# Substitutions in an antibody Fv against a DUF2249 protein

The target is a DUF2249 domain-containing protein from Rhodospirillales.

Target sequence: MPQATSHSTESIVDVRTLVPAQRHAKIFELVNGLAPGASFILVNDHDPKPLYYQLEAEYPKQFTWTYVERGPEVWRVAIGKIAQAA

Starting Fv, numbered sequentially along each chain: VH: QVQLVQSGAEVKKPGSSVKVSCKASGGNILYHGISWVRQAPGQGLEWMGGITPIYGETNYAQKFQGRVTITADESTSTAYMELSSLRSEDTAVYYCARLSFRRRALDFWGQGTLVTVSS VL: DIQMTQSPSSLSASVGDRVTITCRASQSISSKLNWYQQKPGKAPKLLIYAASSLQSGVPSRFSGSGSGTDFTLTISSLQPEDFATYYCQQHYSEPLTFGQGTKVEIK

Co-folded model of the target and the binder:
Amino acid sequence: MPQATSHSTESIVDVRTLVPAQRHAKIFELVNGLAPGASFILVNDHDPKPLYYQLEAEYPKQFTWTYVERGPEVWRVAIGKIAQAA
Amino acid sequence: QVQLVQSGAEVKKPGSSVKVSCKASGGNILYHGISWVRQAPGQGLEWMGGITPIYGETNYAQKFQGRVTITADESTSTAYMELSSLRSEDTAVYYCARLSFRRRALDFWGQGTLVTVSS
Amino acid sequence: DIQMTQSPSSLSASVGDRVTITCRASQSISSKLNWYQQKPGKAPKLLIYAASSLQSGVPSRFSGSGSGTDFTLTISSLQPEDFATYYCQQHYSEPLTFGQGTKVEIK
């Protein structure tokens, strides 16, 4: 049932079948393309915490990071771009 | 501000190996990539390979596969490139450069290390 | 491997001239194309990434355009400090490859 107050539907991006180099490139491409306030759910086979540090280095204080599922076999993180204050 | 400082020039004999260091300051190399690019005298730029230190993942150009080894030491923020079985055509300036995954580009470069291979 | 071909190999220009350098990829690389400037005895410096995005600290007289196989670096009004060799480079797939370079010289 759609809620009148909900303004987004997060896409799911499962990278478990990609080699690590393909994962970084894919994820940065997605983050670069996010509209302000938009997000996606990353699905990974291990804690993607190293990616958090990569994003913080490239996008300091400009993204959001929320664990949805914390393993041990499946890890899900909502990754978004902040809504830009104009 | 990230700075990449490379080890000094080297003169080597054919058949030997060289190991060039690349120390990052003003930032942590762990969260970006490090690529190695060489330039023979009067010639263009040639990518040799790179490392993503936080994952320990390396990739090498086919031309150098089997002769090049790229490593990183997280505790010292230093990357290394070792090239073995040196020949005269390996005479070049060797650069390390930081790979920005956001930009997909080499956004900061070391000063270069001249390696001369002669008998 | 993706081959990158620059044109021209060299050019002579005067201060104030509009300079255009082209780069062609042997296959589509989307917009995964970078431009670097190198002065004699110095390391390359990133100018443009993602075909058209200006790196921080690079003067606005530099611009890049193109996608697919054909790319252009433009210097709208050449300055004395712009006499250098320019390289394009693709980051669509490994191995990363560079064009052969374009030397821009004073006329």

All structures and outcomes here are computed predictions, and none comes from an experiment.

## Trial 1: VH F101→V

VH F101, in CDR-H3, rests against target H24 and F28, and its backbone hydrogen-bonds to target E58. Valine in its place is strongly disfavored by the calculation. No reliable complex is predicted, which suggests that a short, branched side chain cannot fill the space the ring occupies.

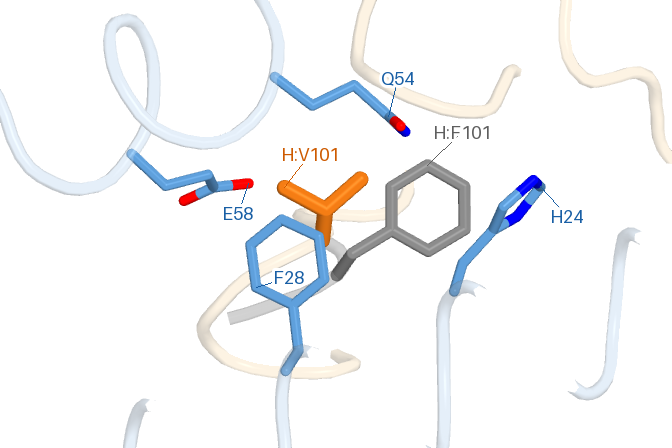
VH F101→V overlaid on the earlier pose, with the old side chain gray, the new one orange, and target H24, F28, Q54 and E58 blue. Here and below, any dashes link polar atoms that lie close in one sampled model; a bond that most other predictions lack is treated as absent in the text.

## Trial 2: VH S100→Q

Glutamine replaces the neighboring VH S100, which hydrogen-bonds to target E58. The variant is far inferior by the score and cannot be placed on the target with confidence. Glutamine can also donate hydrogen bonds, so the likelier problem is its extra length.

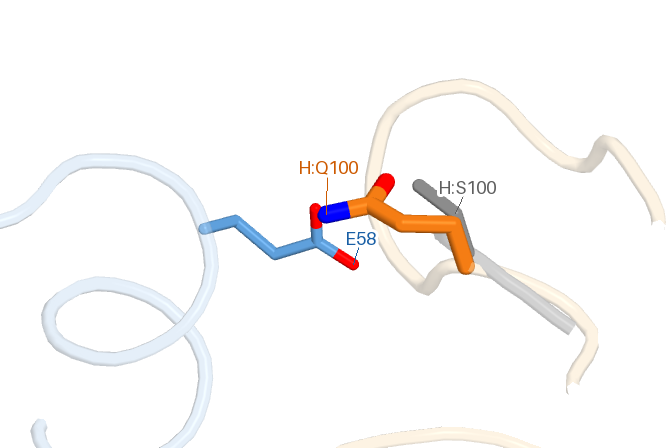
VH S100→Q overlaid on the earlier pose, beside target E58.

## Trial 3: VH E57→I

In CDR-H2, VH E57 lies against target P20 and A21 and hydrogen-bonds to the backbone of A21. Its replacement by isoleucine is strongly favored by the calculation, and the variant becomes the best design so far.

VH I57 contacts target A21, while the VH F101 backbone gains a hydrogen bond to target N32. Proline and alanine offer a nonpolar surface, which probably suits a hydrocarbon better than a carboxylate that must shed water to approach it.

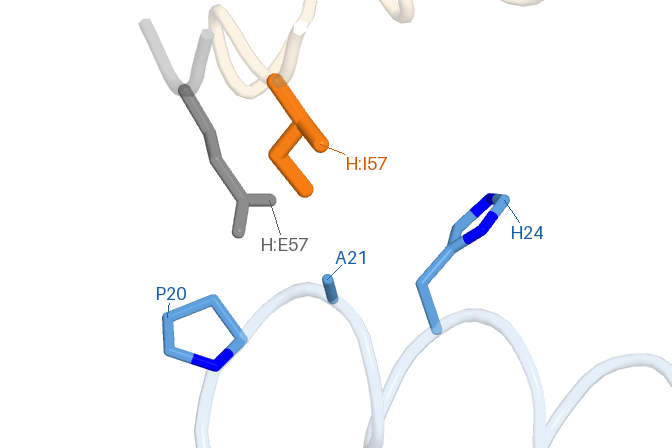
VH E57→I with target P20, A21 and H24.

## Trial 4: VH R102→Q

VH R102, in CDR-H3, lies along target E58 and Y59. It hydrogen-bonds to the E58 backbone, and its own backbone bonds to target N32. With glutamine here, the design is far inferior by the score to the best design so far.

VH Q102 still touches target E58 and Y59, and its backbone bonds to E58, but arginine's hydrogen-bond pattern is gone. That pattern, perhaps helped by a positive charge near the glutamate, seems to supply something that packing alone does not.

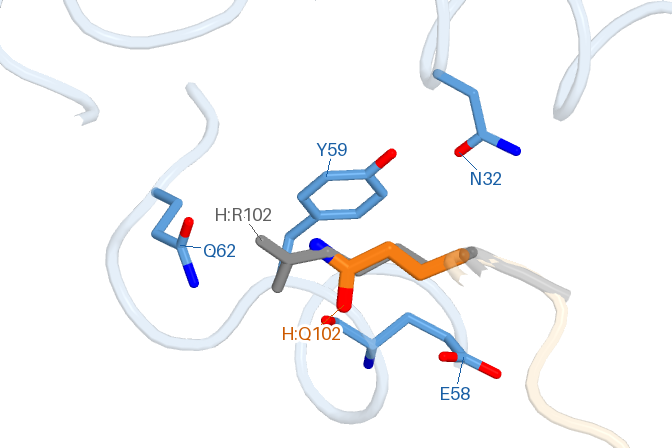
VH R102→Q with target N32, E58, Y59 and Q62.

## Trial 5: VH Y55→E

This substitution puts glutamate in place of VH Y55, a CDR-H2 residue that covers target H24, P50 and Q54 and hydrogen-bonds to Q54. The calculation disfavors it heavily.

VH E55 keeps a bond to target Q54 but loses the packing. Although VH I54 now touches target Y53, VH Y31 loses contact with target Q54 and VH F101 loses its bond to target N32. Much of tyrosine's value therefore appears to lie in its broad ring.

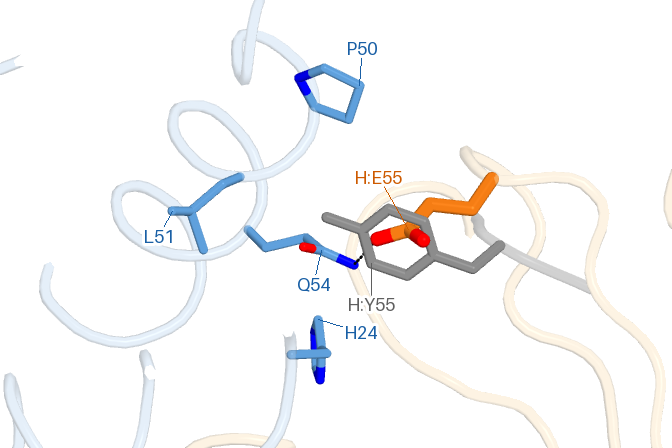
VH Y55→E with target H24, P50, L51 and Q54.

## Trial 6: VH I57→V

VH I57, which touches target A21, is shortened by one carbon to valine. By the score, the result is far inferior. VH V57 has no consistent contact with the target, and VH Y31 no longer rests on target Q54. Nonpolar character is apparently insufficient unless the side chain reaches its partner.

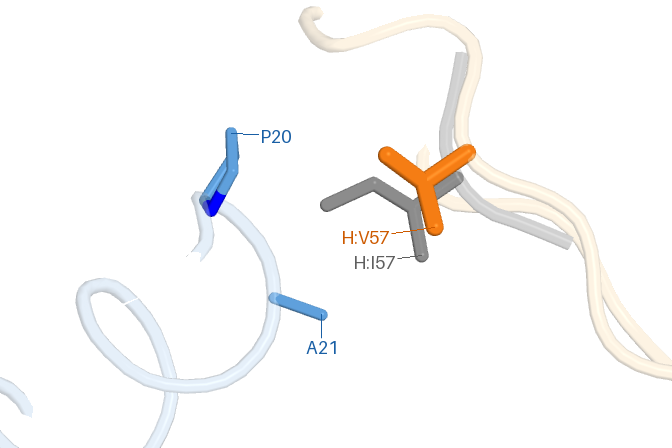
VH I57→V with target P20 and A21.

## Trial 7: VH R102→Y

Tyrosine takes the place of VH R102, which hydrogen-bonds with target N32 and E58 and lies against E58 and Y59. The substitution is strongly disfavored by the calculation, and no dependable pose emerges. A rigid, neutral ring probably cannot follow the path of arginine's flexible chain.

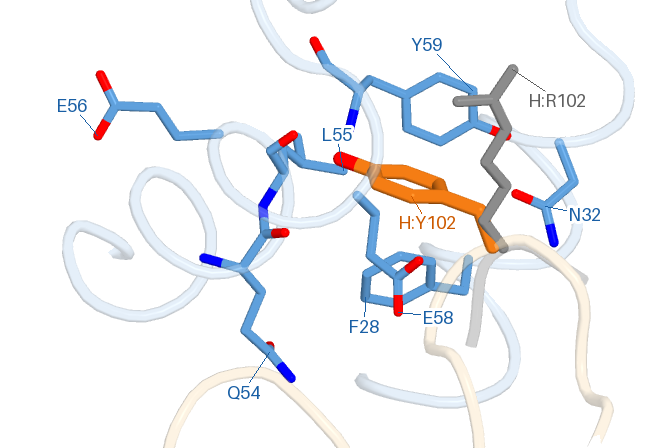
VH R102→Y overlaid on the earlier pose, near target F28, N32, E58 and Y59.

## Trial 8: VH L99→K

VH L99, in CDR-H3, only grazes target E58. Changing it to lysine leaves the score essentially level, and leucine is retained. VH K99 is just as marginal a contact and forms no salt bridge. An opposite charge nearby seems to offer little unless it is positioned to pair.

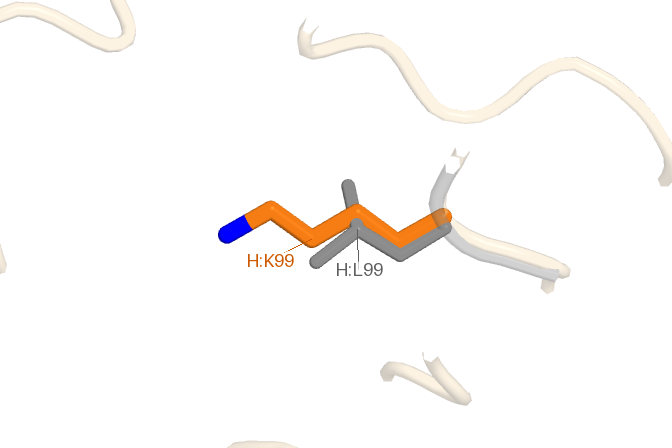
VH L99→K, with no target residue close enough to be drawn.

## Trial 9: VH F101→T

Threonine replaces VH F101, whose ring meets target H24 and F28 and whose backbone now bonds to target N32 and E58. This design is far inferior by the score, with no convincing placement on the target. Threonine resembles valine in shape, and its hydroxyl presumably cannot compensate for the missing aromatic surface.

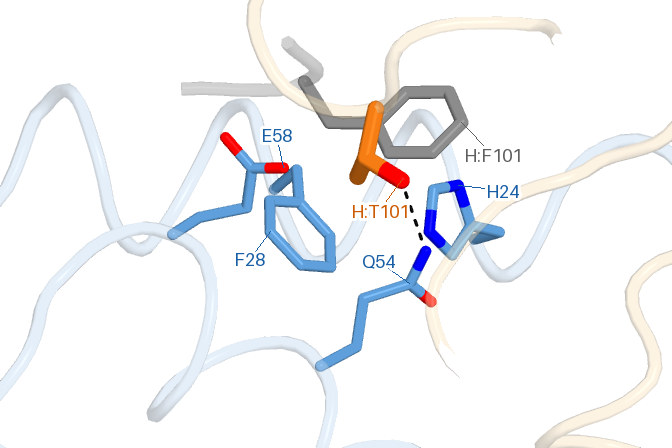
VH F101→T with target H24, F28, Q54 and E58.

## Trial 10: VH F101→K

The same VH F101 ring, set against target H24 and F28, is exchanged for a long, positively charged lysine. The calculation disfavors this by a wide margin and yields no reliable complex. Together with valine and threonine, this suggests that the site needs a flat, nonpolar face as well as reach.

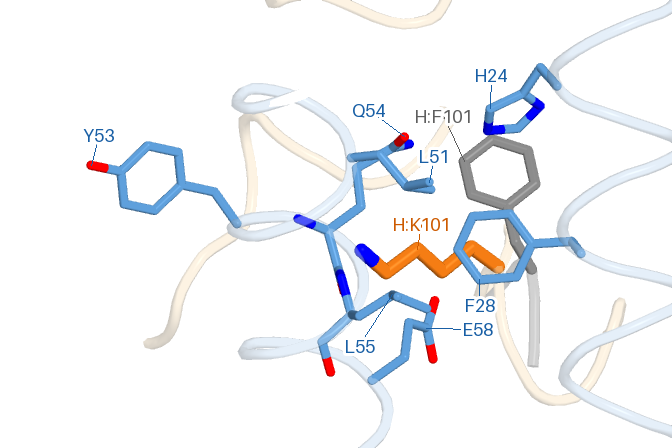
VH F101→K overlaid on the earlier pose, near target H24, F28, Q54 and E58.

## Trial 11: VH R102→L

VH R102 becomes leucine at the position that contacts target N32, E58 and Y59. The variant proves far inferior by the score, and its pose is uncertain. Leucine could imitate arginine's hydrocarbon stem, but it lacks the charged, hydrogen-bonding tip that seems to matter here.

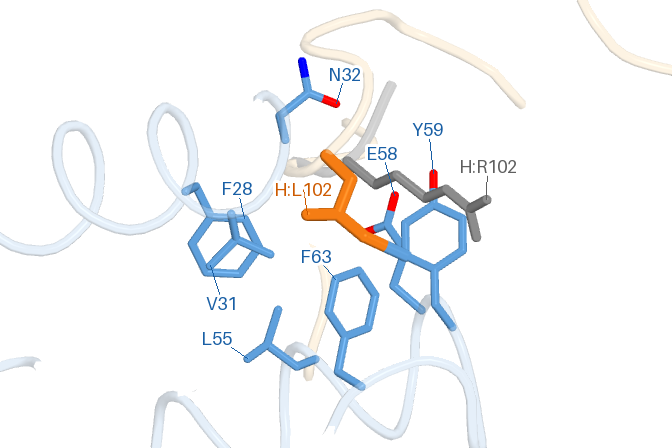
VH R102→L among target residues including F28, N32, E58 and Y59.

## Trial 12: VH S100→P

Proline replaces VH S100, a hydrogen-bond partner of target E58. It is heavily disfavored by the calculation, which finds no trustworthy pose. Proline has neither a hydroxyl nor a backbone NH to donate, and its ring may also distort the loop carrying VH F101 and R102.

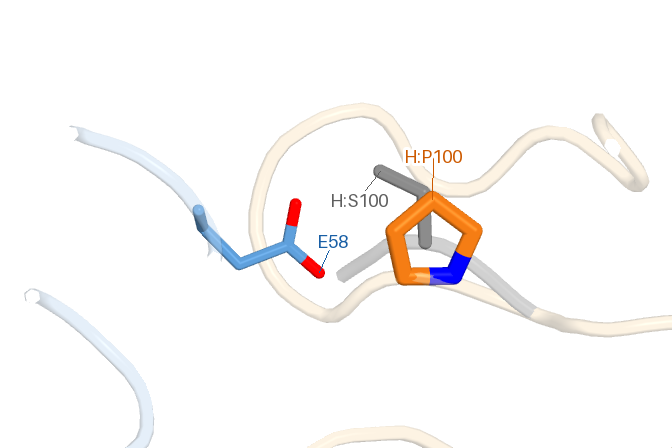
VH S100→P overlaid on the earlier pose, beside target E58.

## Trial 13: VH T52→I

In the best design so far, VH T52 of CDR-H2 only brushes target H24 and Q54. Isoleucine here is superior by the score, and it is carried forward alongside VH I57.

VH I52 settles against target H24, and the VH Y31 backbone gains a hydrogen bond to target Q54. Isoleucine keeps threonine's branching while adding nonpolar bulk, so it plausibly closes a small gap without upsetting the loop.

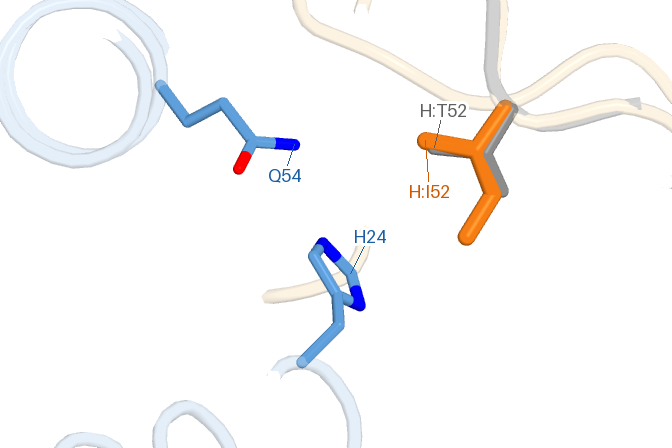
VH T52→I with target H24 and Q54.

## Trial 14: VH R102→Y

Tyrosine again replaces VH R102, now with VH I52 present and with arginine's contacts to target N32, E58 and Y59 unchanged. Against the new best design so far, it is far inferior by the score. Once more no reliable pose is found, suggesting that closer packing in CDR-H2 does not relieve the need for arginine.

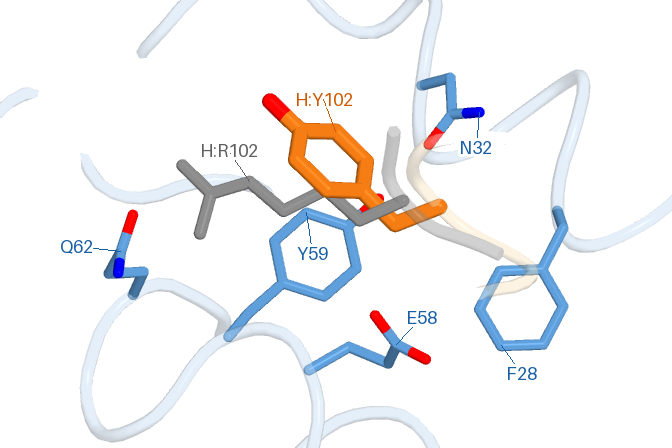
VH R102→Y with target F28, N32, E58, Y59 and Q62.

## Trial 15: VH I54→F

VH I54, in CDR-H2, sits against target P50 and Q54. Enlarging it to phenylalanine is strongly disfavored by the calculation.

VH F54 keeps only the contact with target P50. Target Q54 also loses its hydrogen bonds to VH Y31 and Y55, along with its packing against VH Y55. The ring probably fits poorly and displaces its neighbors, so the cost spreads beyond the substituted position.

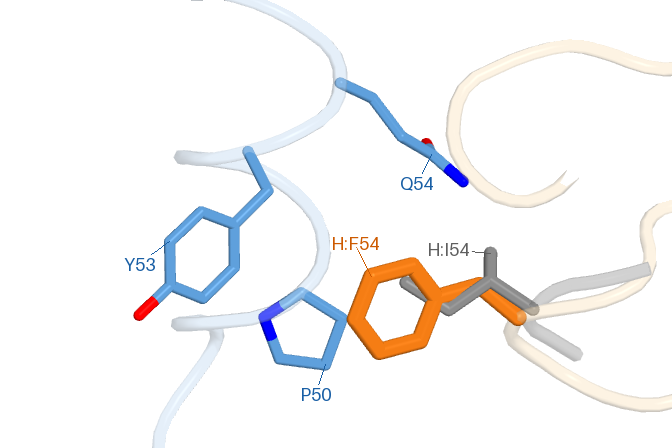
VH I54→F with target P50, Y53 and Q54.

## Trial 16: VH I57→A

VH I57, which now touches both target P20 and A21, is trimmed to alanine. The design is inferior by the score. VH A57 makes no lasting target contact, consistent with a need for reach. The contacts do not clearly explain why the penalty is milder than for valine, though the two trials start from different designs.

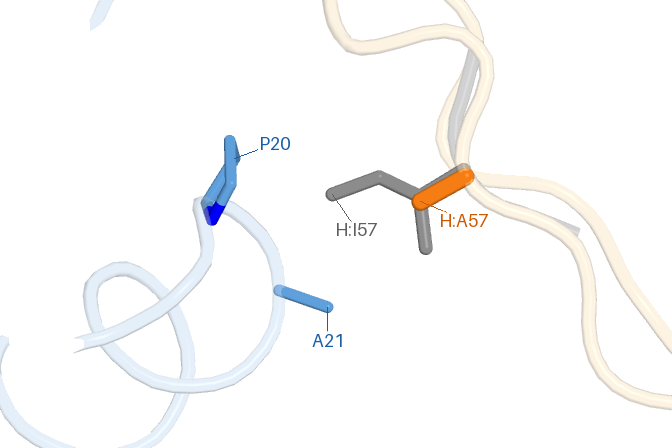
VH I57→A with target P20 and A21.

## Trial 17: VH I57→E

The original glutamate returns in place of VH I57, opposite target P20 and A21, while VH I52 stays. The calculation strongly disfavors the reversal. VH E57 makes only glancing contact with target A21, supporting the inference that this patch prefers a nonpolar partner.

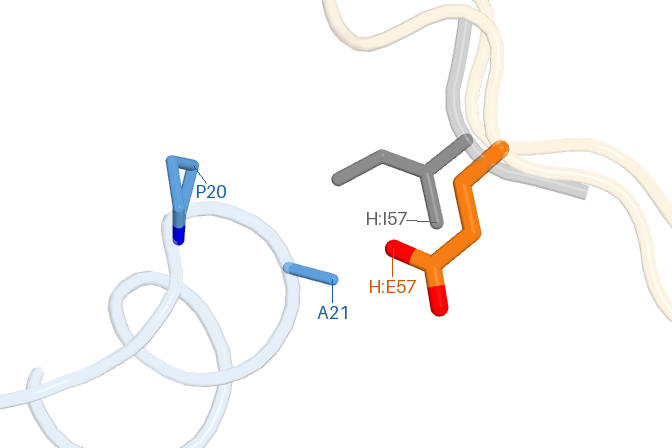
VH I57→E with target P20 and A21.

## Trial 18: VH Y31→V

Valine replaces VH Y31 of CDR-H1, which contacts target Y53, Q54 and A57 and bonds to Q54 through its backbone. The substitution is neither favored nor disfavored to any clear degree, so tyrosine stays.

VH V31 loses target A57 but preserves the other contacts, including the backbone hydrogen bond. The outer part of the tyrosine apparently contributes little.

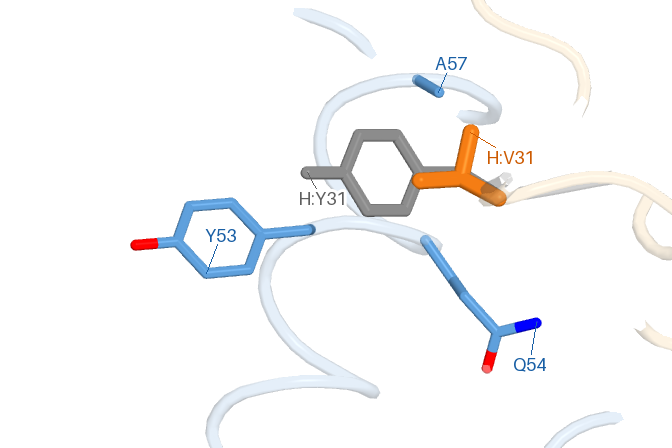
VH Y31→V with target Y53, Q54 and A57.

## The resulting design

The best design overall carries VH T52→I and VH E57→I: VH: QVQLVQSGAEVKKPGSSVKVSCKASGGNILYHGISWVRQAPGQGLEWMGGIIPIYGITNYAQKFQGRVTITADESTSTAYMELSSLRSEDTAVYYCARLSFRRRALDFWGQGTLVTVSS VL: DIQMTQSPSSLSASVGDRVTITCRASQSISSKLNWYQQKPGKAPKLLIYAASSLQSGVPSRFSGSGSGTDFTLTISSLQPEDFATYYCQQHYSEPLTFGQGTKVEIK

It is far superior to the starting design by the score, although its interface is predicted with only moderate confidence. Beyond the contacts already described, VH H32 rests against target E58, and VH R104 and VL K32 form salt bridges with target E29. The starting design's salt bridge between VH R103 and target E58 is absent. No trial tests these binder residues.

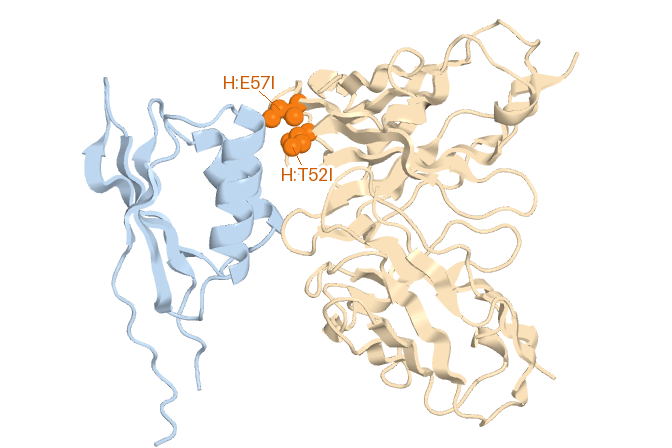
The final complex, with the target pale blue, the binder pale orange, and the substituted side chains VH I52 and I57 as orange spheres.

## What this target wants from a binder

The predictions favor an interface carried mainly by CDR-H3 and CDR-H2. In CDR-H3, they favor a small hydrogen-bond donor at VH 100 for target E58, an aromatic ring at VH 101 against target H24 and F28, and arginine at VH 102 beside target N32, E58 and Y59. Every replacement tried at these positions is strongly disfavored.

In CDR-H2, they favor well-fitted nonpolar surfaces: isoleucine at VH 52 for target H24, at VH 54 for target P50 and Q54, and at VH 57 for target P20 and A21. Tyrosine at VH 55 supplies both a ring for packing and a hydrogen bond to target Q54. Elsewhere, VH 31 and VH 99 each tolerate the one alternative tried.

For predicted binding, the changes to avoid are removing the ring at VH 55 or 101, replacing the serine at VH 100 or the arginine at VH 102, shortening VH 57 or making it acidic, and enlarging VH 54 to phenylalanine.